Designing a minibinder against a Bacillales globin

A tryptophan in one of the target's helices marked the site, where the two phenylalanines that ended the starting binder lay against it. The target was a globin from Bacillales, and the binder was a helical miniprotein of 63 residues. All structures and binding effects described here were predicted by computer, and none was measured in a laboratory.

Target sequence: MLQPFAPDQTPYELIGGAETVQRLVNAFYKRVGQHPDLKPIFPEDLTPVARRQYKFLTQFFGGPPLYSQEYGPPMLRARHMPFPITPKRARAWLSCMSEALEEAGIEEPIRGFLFERLTMTAHHMINTPDDEEAAPRKSIDPGRE

Starting binder: SNGFYPTEEELEELDKMTKEEVAEASSKMSFNKILNAILDLKNEELKEALGEMYRDDLIKAFF

Predicted starting complex, target first:
């Protein structure tokens, strides 16, 4: 994949660092809280999940390793499916993210690069076909560590 | 790369591994390096294996 930045640059620095990531997360969860395909599978209080995503996206964009420092290393093998992620839910997630990237003031070509990688990532998160949509479980526990 | 992404040399080395070897190597990598390997490896079998191994971690981070 072609990177639209020099080898000594990070997306985190180029988009404006912590302030921009916070705007992005705020814009994203504002939409999640109103989206009919996503609202039922997220907790009523979005603050803990938004805090976790802020730390992860900071790290994912090349900023400080806030997520790993708080949540430790990832588990090598999944033991439980946290809740159903269908293609429909993945598309809804990406729709909210696309609009949030723009609202946060993240410009091209960085916006397109980040969105493409987030799109590829969402593909790996799908764990349930659309025809097996179940009643939403309670949300992923954001305080679980 | 910017130090948070695997280099092309690192990806070439990973692409030559077995599933068992890449799982062991990934256990010593940062999460963002694991994710970017899932996205950038050329060996589709290894991409799928890593993606499956870390799927719940990805969901937890993003949802």
């Amino acid at each position: 994949m072609l990177q639209p930045f020099a080898p000594d640059q990070t997306p985190y620095e180029l988009i404006g660092g912590a302030e921009t990531v916070q705007r992005l997360v705020n814009a994203f969860y504002k939409r999640v809280g109103q989206h009919p395909d996503l609202k039922p599978i997220f907790p009523e209080d979005l603050t803990p999940v938004a805090r976790r995503q802020y730390k992860f996206l900071t790290q994912f964009f090349g900023g400080p390793p806030l997520y790993s420092q708080e949540y430790g290393p990832p588990m090598l093998r999944a033991r439980h499916m946290p809740f159903p992620i269908t293609p429909k839910r993945a598309r809804a997630w990406l729709s909210c993210m696309s609009e949030a990237l723009e609202e946060a003031g993240i410009e091209e070509p960085i916006r397109g690069f980040l969105f493409e990688r987030l799109t590829m990532t969402a593909h790996h998160m799908i764990n349930t076909p659309d025809d097996e949509e179940a009643a939403p479980r309670k949300s992923i526990d954001p305080g679980r560590e | 790369s910017n130090g948070f992404y695997p280099t092309e040399e690192e990806l070439e080395e990973l692409d030559k591994m077995t599933k068992e070897e890449v799982a062991e190597a990934s256990s010593k990598m940062s999460f963002n390096k694991i994710l970017n390997a899932i996205l950038d490896l050329k060996n589709e079998e290894l991409k799928e294996a890593l993606g499956e191994m870390y799927r719940d971690d990805l969901i937890k981070a993003f949802f």

The binder's fourth helix and tail ran past target P74 and L76 toward target F56, W93 and M125. Its third helix lay across target F60, R117 and H124, and its N-terminal loop reached target F5 and G62. Below, residues belong to the binder unless marked as the target's. Each variant was made from the current lead, initially the starting design.

Variant 1 combined L35A, I38P, L39V and F63W, and came out far behind in the prediction. No reliable pose emerged. Shortening the leucines may have weakened packing against target F60 and M120, proline may have disturbed the third helix, and tryptophan may have crowded the tail's site.

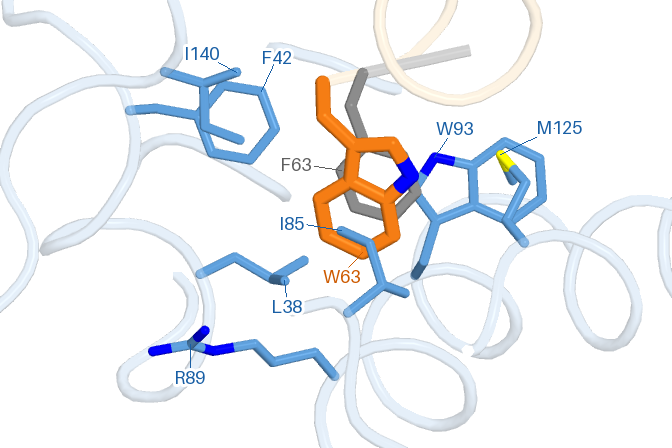
F63W is shown near target F42, I85 and W93, with the old side chain gray, the new one orange and target residues blue. Only one of the repeated predictions is pictured each time, with dashes for its possible hydrogen bonds; the text counts only contacts that most of the models share.

With F31Y, L35F and M53T in variant 2, the modelled interface deteriorated. Y31 exchanged target F56 for P73, while F35 exchanged target T121 for F56. The short, polar T53 lost methionine's contact with target L76, which may have left that hydrophobic side chain less covered.

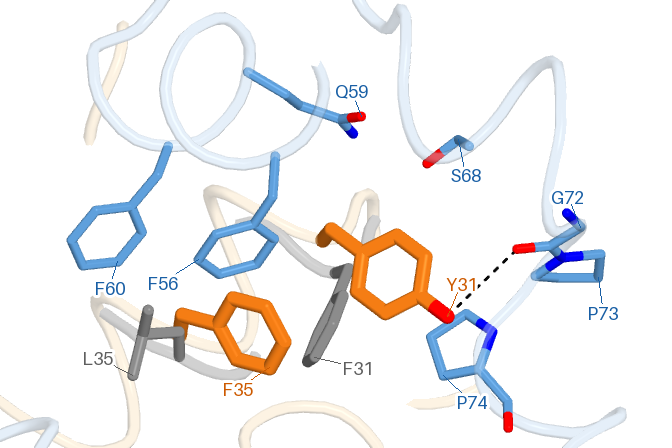
F31Y and L35F are shown with target F56, F60, P73 and P74.

Variant 3 carried Y5W, I59M and F62I, and was expected to be a weaker binder. W5 and M59 both reached more of the target, but I62 lost the phenyl ring's contacts with target L118 and T121, plus a backbone hydrogen bond to target W93. The losses in this pocket may have outweighed the gains around it.

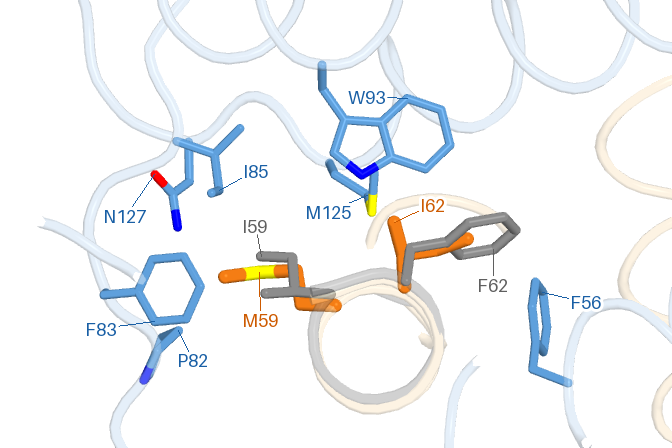
F62I and I59M are shown with target F56, F83, W93 and M125.

Y5T, D56I and K60Q made variant 4 much less likely to bind, by the model. T5 hydrogen-bonded to target Q3 instead of resting on target F5, I56 only grazed the loop around target A78, and Q60 kept the backbone bond to target R52. The pose shifted, and D40 lost its salt bridge to target R117.

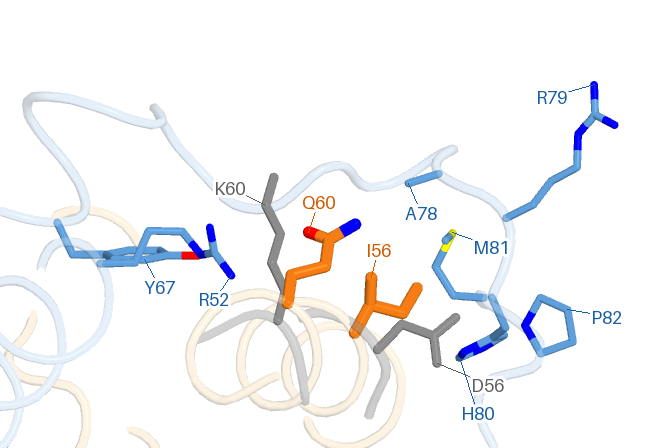
K60Q and D56I are shown with target R52, A78, R79 and H80.

Variant 5, with S1I and D56F, came out behind in the prediction. Both positions kept their neighbors, target P7 and A78 respectively. F62 lost its backbone bond to target Q53, but the local contacts offered no clear explanation.

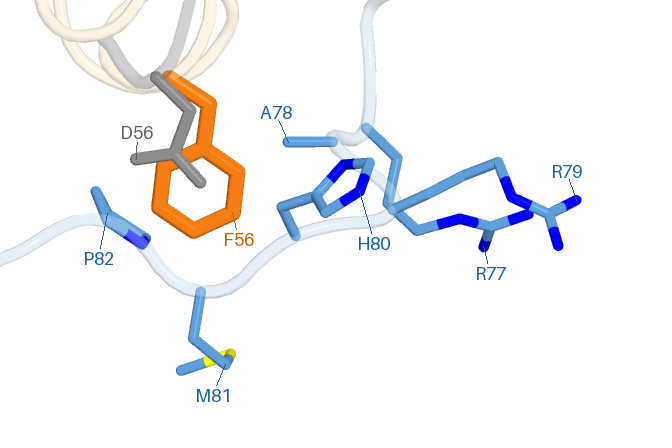
D56F is shown beside the target loop from R77 to P82.

Variant 6 introduced I34E and D40E, and was expected to be a far weaker binder. The model could not place it with confidence. I34 had only brushed target P74, so a charge there may have disturbed the binder's own packing. E40 kept the charge that had paired with target R117, though on a longer side chain.

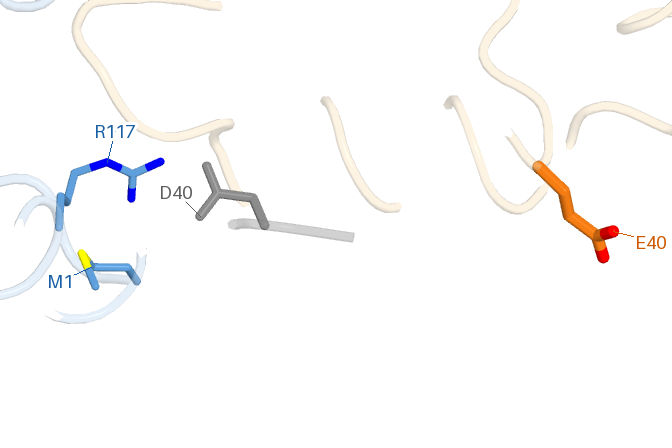
D40E is laid onto the earlier design's pose, near target M1 and R117.

With S1T, D56H, L58F and F62R in variant 7, the modelled interface deteriorated sharply. F58 added target F56 and H124, and H56 moved to target M75 and M81. R62 hydrogen-bonded to target T121 but gave up packing against target F56 and L118. Burying a charge in this largely hydrophobic pocket was a plausible cost.

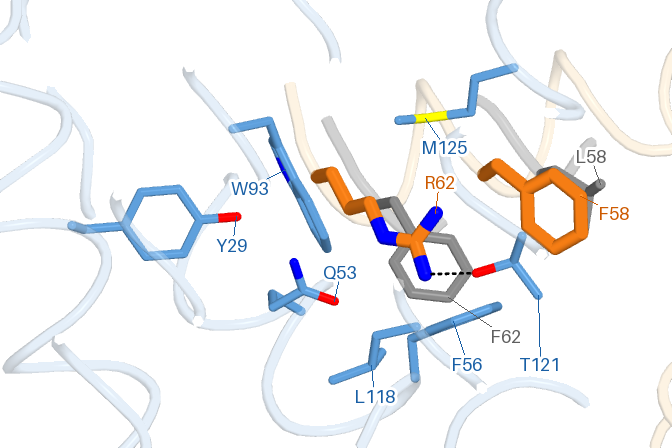
F62R and L58F are shown with target Y29, F56, W93 and T121.

Variant 8 paired R55M with F62A and fell far behind in the prediction. M55 still touched target M125 but could not donate arginine's hydrogen bond to the backbone of target H124. A62 kept both backbone bonds yet no longer reached target F56, L118 or T121, probably leaving the pocket underfilled.

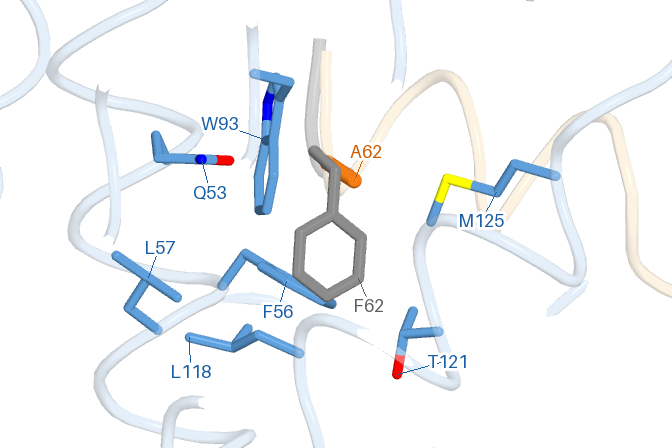
F62A is shown with target F56, W93, L118 and T121.

F4Y, L35Q and I59L left variant 9 far less likely to bind, by the model. Y4 added target F61, and L59 kept isoleucine's partners. Q35 lost target T121 and set a polar amide against target F60, possibly a poor match for that ring. F62 also lost its backbone bond to target Q53.

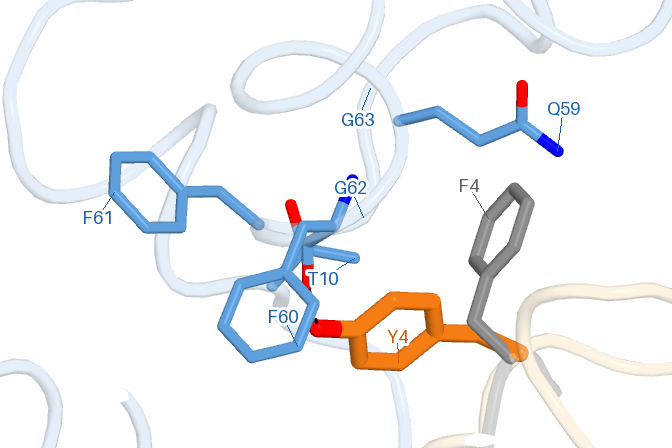
F4Y is shown with target F60, F61 and G62.

Variant 10 carried M53L and F63M, and the modelled interface improved. M63 stayed against target F42, I85, W93 and M125, released target I41 and F83, and gained a backbone hydrogen bond to target Y29. Next to it, F62 reached target F60. L53 only skimmed target L76, so a flexible methionine may have helped by letting the tail settle, although neither replacement was tested alone. Both were carried into the current lead.

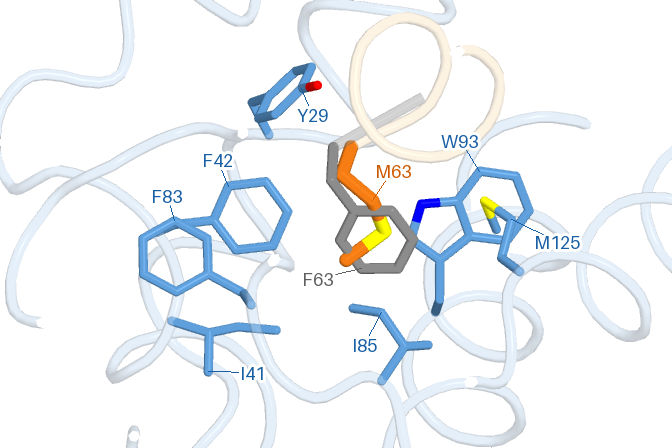
F63M is shown with target Y29, F42, I85 and W93.

Variant 11, with I34Y, F62Y and M63N, was expected to be a much weaker binder. Y34 rested on target P74, but Y62 lost the backbone bonds to target Q53 and W93, and N63 touched only target F83. An added hydroxyl and a short amide probably suited the hydrophobic surroundings of the tail poorly.

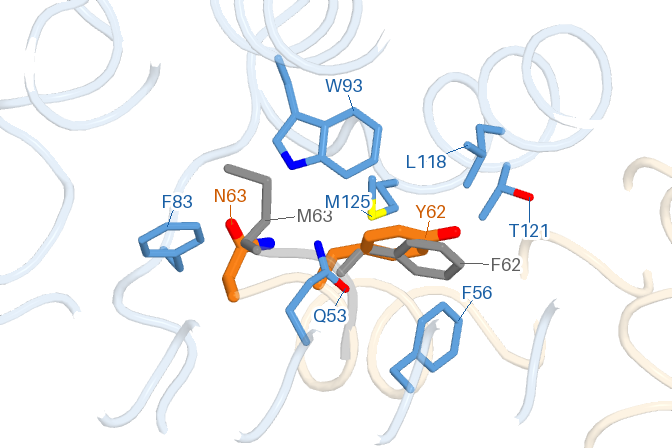
F62Y and M63N are shown with target Q53, F56, F83 and W93.

K60R and F62H put variant 12 behind in the prediction. R60 kept the backbone bond to target R52. H62 made a side-chain hydrogen bond to target Q53 but lost target L57, F60, L118 and T121, while M63 lost its bond to target Y29. In this setting, the new polar contact apparently did not repay those losses.

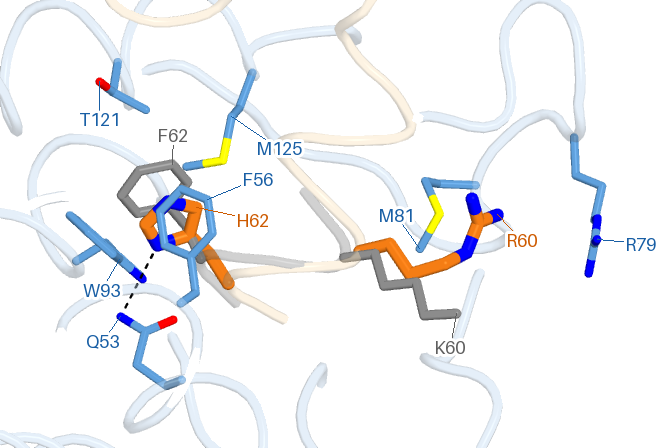
F62H and K60R are shown with target Q53, F56, R79 and W93.

Variant 13 combined N36E, E48L, D57G and F62V, and was much less likely to bind, by the model. It gave no dependable pose from which to read contacts. Glycine may have loosened the fourth helix, and valine was probably too short to stand in for a ring beside target W93.

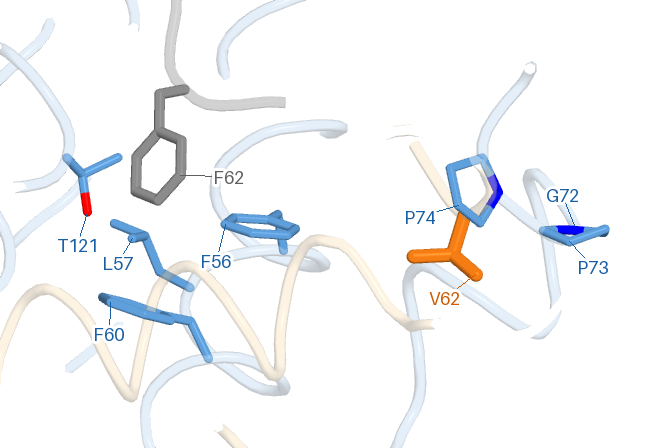
F62V is laid onto the earlier design's pose, with target F56, L57, F60 and T121.

Variant 14 combined Y5W, I38M, D57F and F62H, and came out ahead in the prediction. Where Y5 had held no lasting contact, W5 spread over target Q3, F5, P11 and F113 and hydrogen-bonded to the backbone of target Q9. M38 added a backbone bond to target H124. F57 traded aspartate's bond to target M75 for packing against the rings of target F56 and Y67, and H62 again bonded to target Q53. Since Y5W and F62H had each appeared in a losing variant, the gain probably depended on the combination or on the other two replacements. All four entered the current lead.

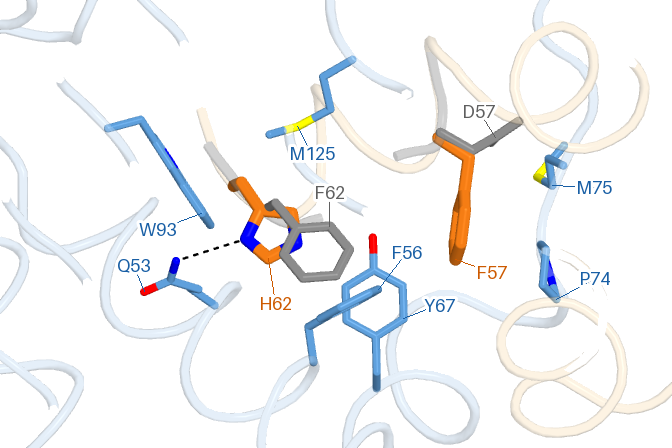
F62H and D57F are shown with target Q53, F56, Y67 and W93.

With K19P, N43S and K60R in variant 15, the modelled interface was essentially unchanged. Positions 19 and 43 had no stable contact with the target before or after, and position 60 bonded to target R52 through its backbone, which either side chain allowed. The current lead was retained.

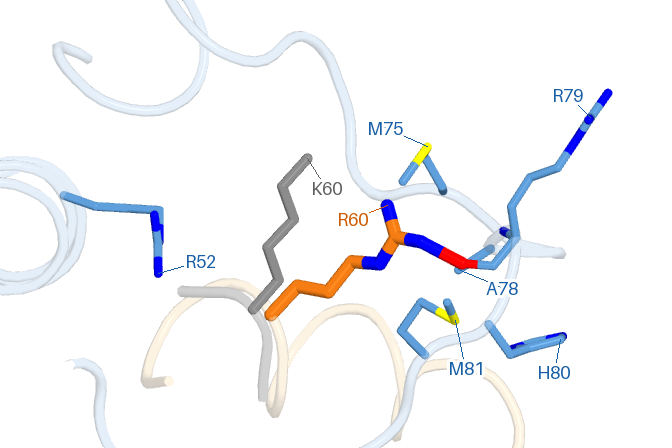
K60R is shown with target R52, A78 and R79.

Variant 16 carried F4W, F31Y, R55G and F57Y, and landed far behind in the prediction. W4 lost target T10, P11 and F60, and neighboring W5 lost its bond to target Q9, suggesting that the larger ring displaced the loop. G55 gave up hydrogen bonds to the backbone of target H124 and I126. Both tyrosines found new loop contacts, but Y31 left target F60 and Y57 left target F56.

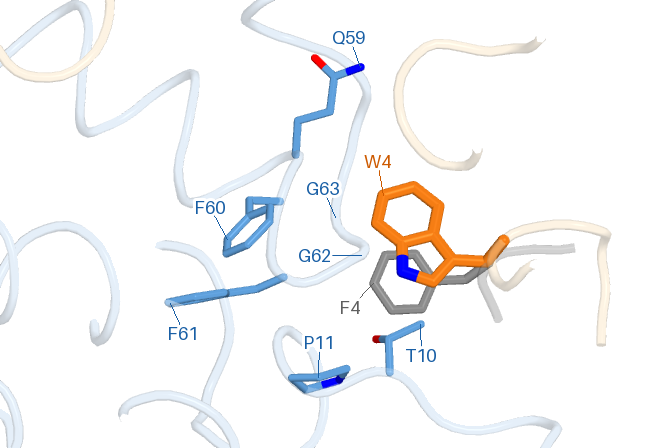
F4W is shown with target T10, P11, F60 and F61.

Variant 17, with P6L, L53Y and K60R, was expected to be a stronger binder. Y53 kept target L76 and added both packing and a backbone-to-backbone hydrogen bond with target R77. L6 made no lasting contact, although adjacent W5 now reached target P7, and R60 kept the bond to target R52. Earlier variants containing K60R had shown no gain, which pointed tentatively to the other two replacements. All three passed into the current lead.

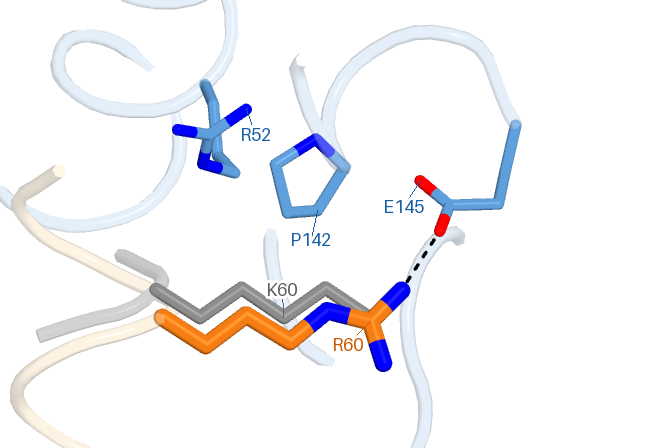
K60R is shown with target R52, P142 and E145.

With S1H, F4A, L35Y and M63F in variant 18, the modelled interface deteriorated greatly. H1 lost serine's hydrogen bond to target D8, A4 shed nearly all of the phenyl ring's packing, and Y35 lost target F56. F63 touched more of the target than methionine had, including W93 and M125, but this apparently could not offset the losses elsewhere.

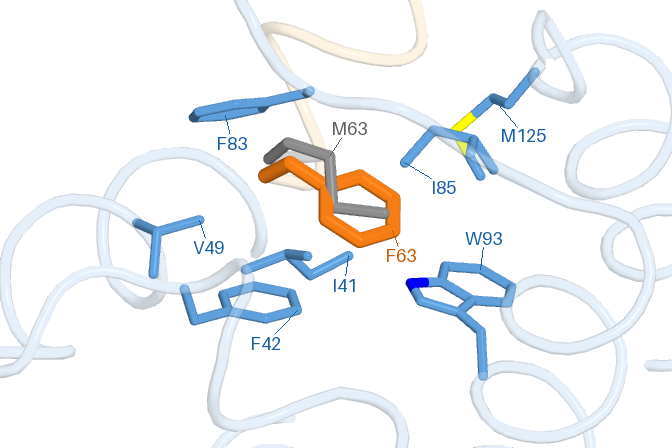
M63F is shown with target I41, F42, W93 and M125.

The best design overall was variant 17, which carried Y5W, P6L, I38M, M53Y, D57F, K60R, F62H and F63M relative to the start. It came out far ahead of the starting design in the prediction, and its interface was modelled with confidence.

Final binder: SNGFWLTEEELEELDKMTKEEVAEASSKMSFNKILNAMLDLKNEELKEALGEYYRDFLIRAHM

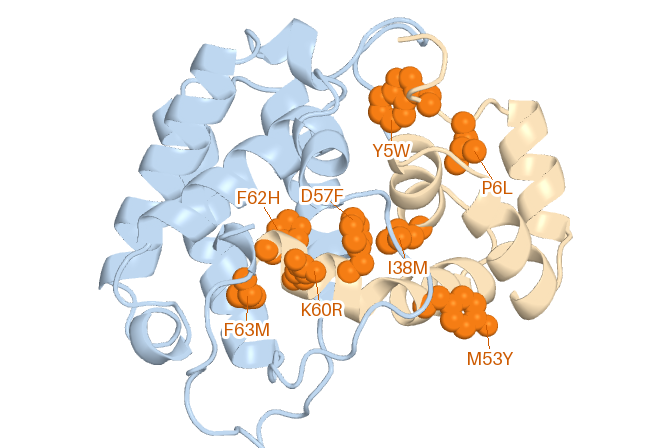
The final complex is shown with the target pale blue, the binder pale orange and the side chains that differ from the start as orange spheres.

Because replacements always came in groups, the preferences at single positions remain inferences. At the binder's C-terminal end, the predictions favored a compact ring at 62 against target F56 and W93, either phenylalanine or, in suitable company, a histidine bonding to target Q53. They favored a flexible hydrophobic residue at 63, phenylalanine at 57 beside target Y67, and tyrosine at 53 along target L76 and R77. In the N-terminal loop they favored phenylalanine at 4 and tryptophan at 5, around target P11. Every lead kept F31 and L35 on the target's aromatic surface, D40 opposite target R117, and R55 by the backbone of target H124, while position 60 accepted lysine or arginine.

The predictions went against variants with aliphatic residues, arginine or tyrosine at 62, asparagine or tryptophan at 63, or any tested replacement of F4, F31, L35, R55 or D56. Those with proline or glycine in the contacting helices, or a charge at 34, also fared badly. Overall, the model favored well-fitted hydrophobic side chains on intact helices, bordered by hydrogen bonds to the target's backbone.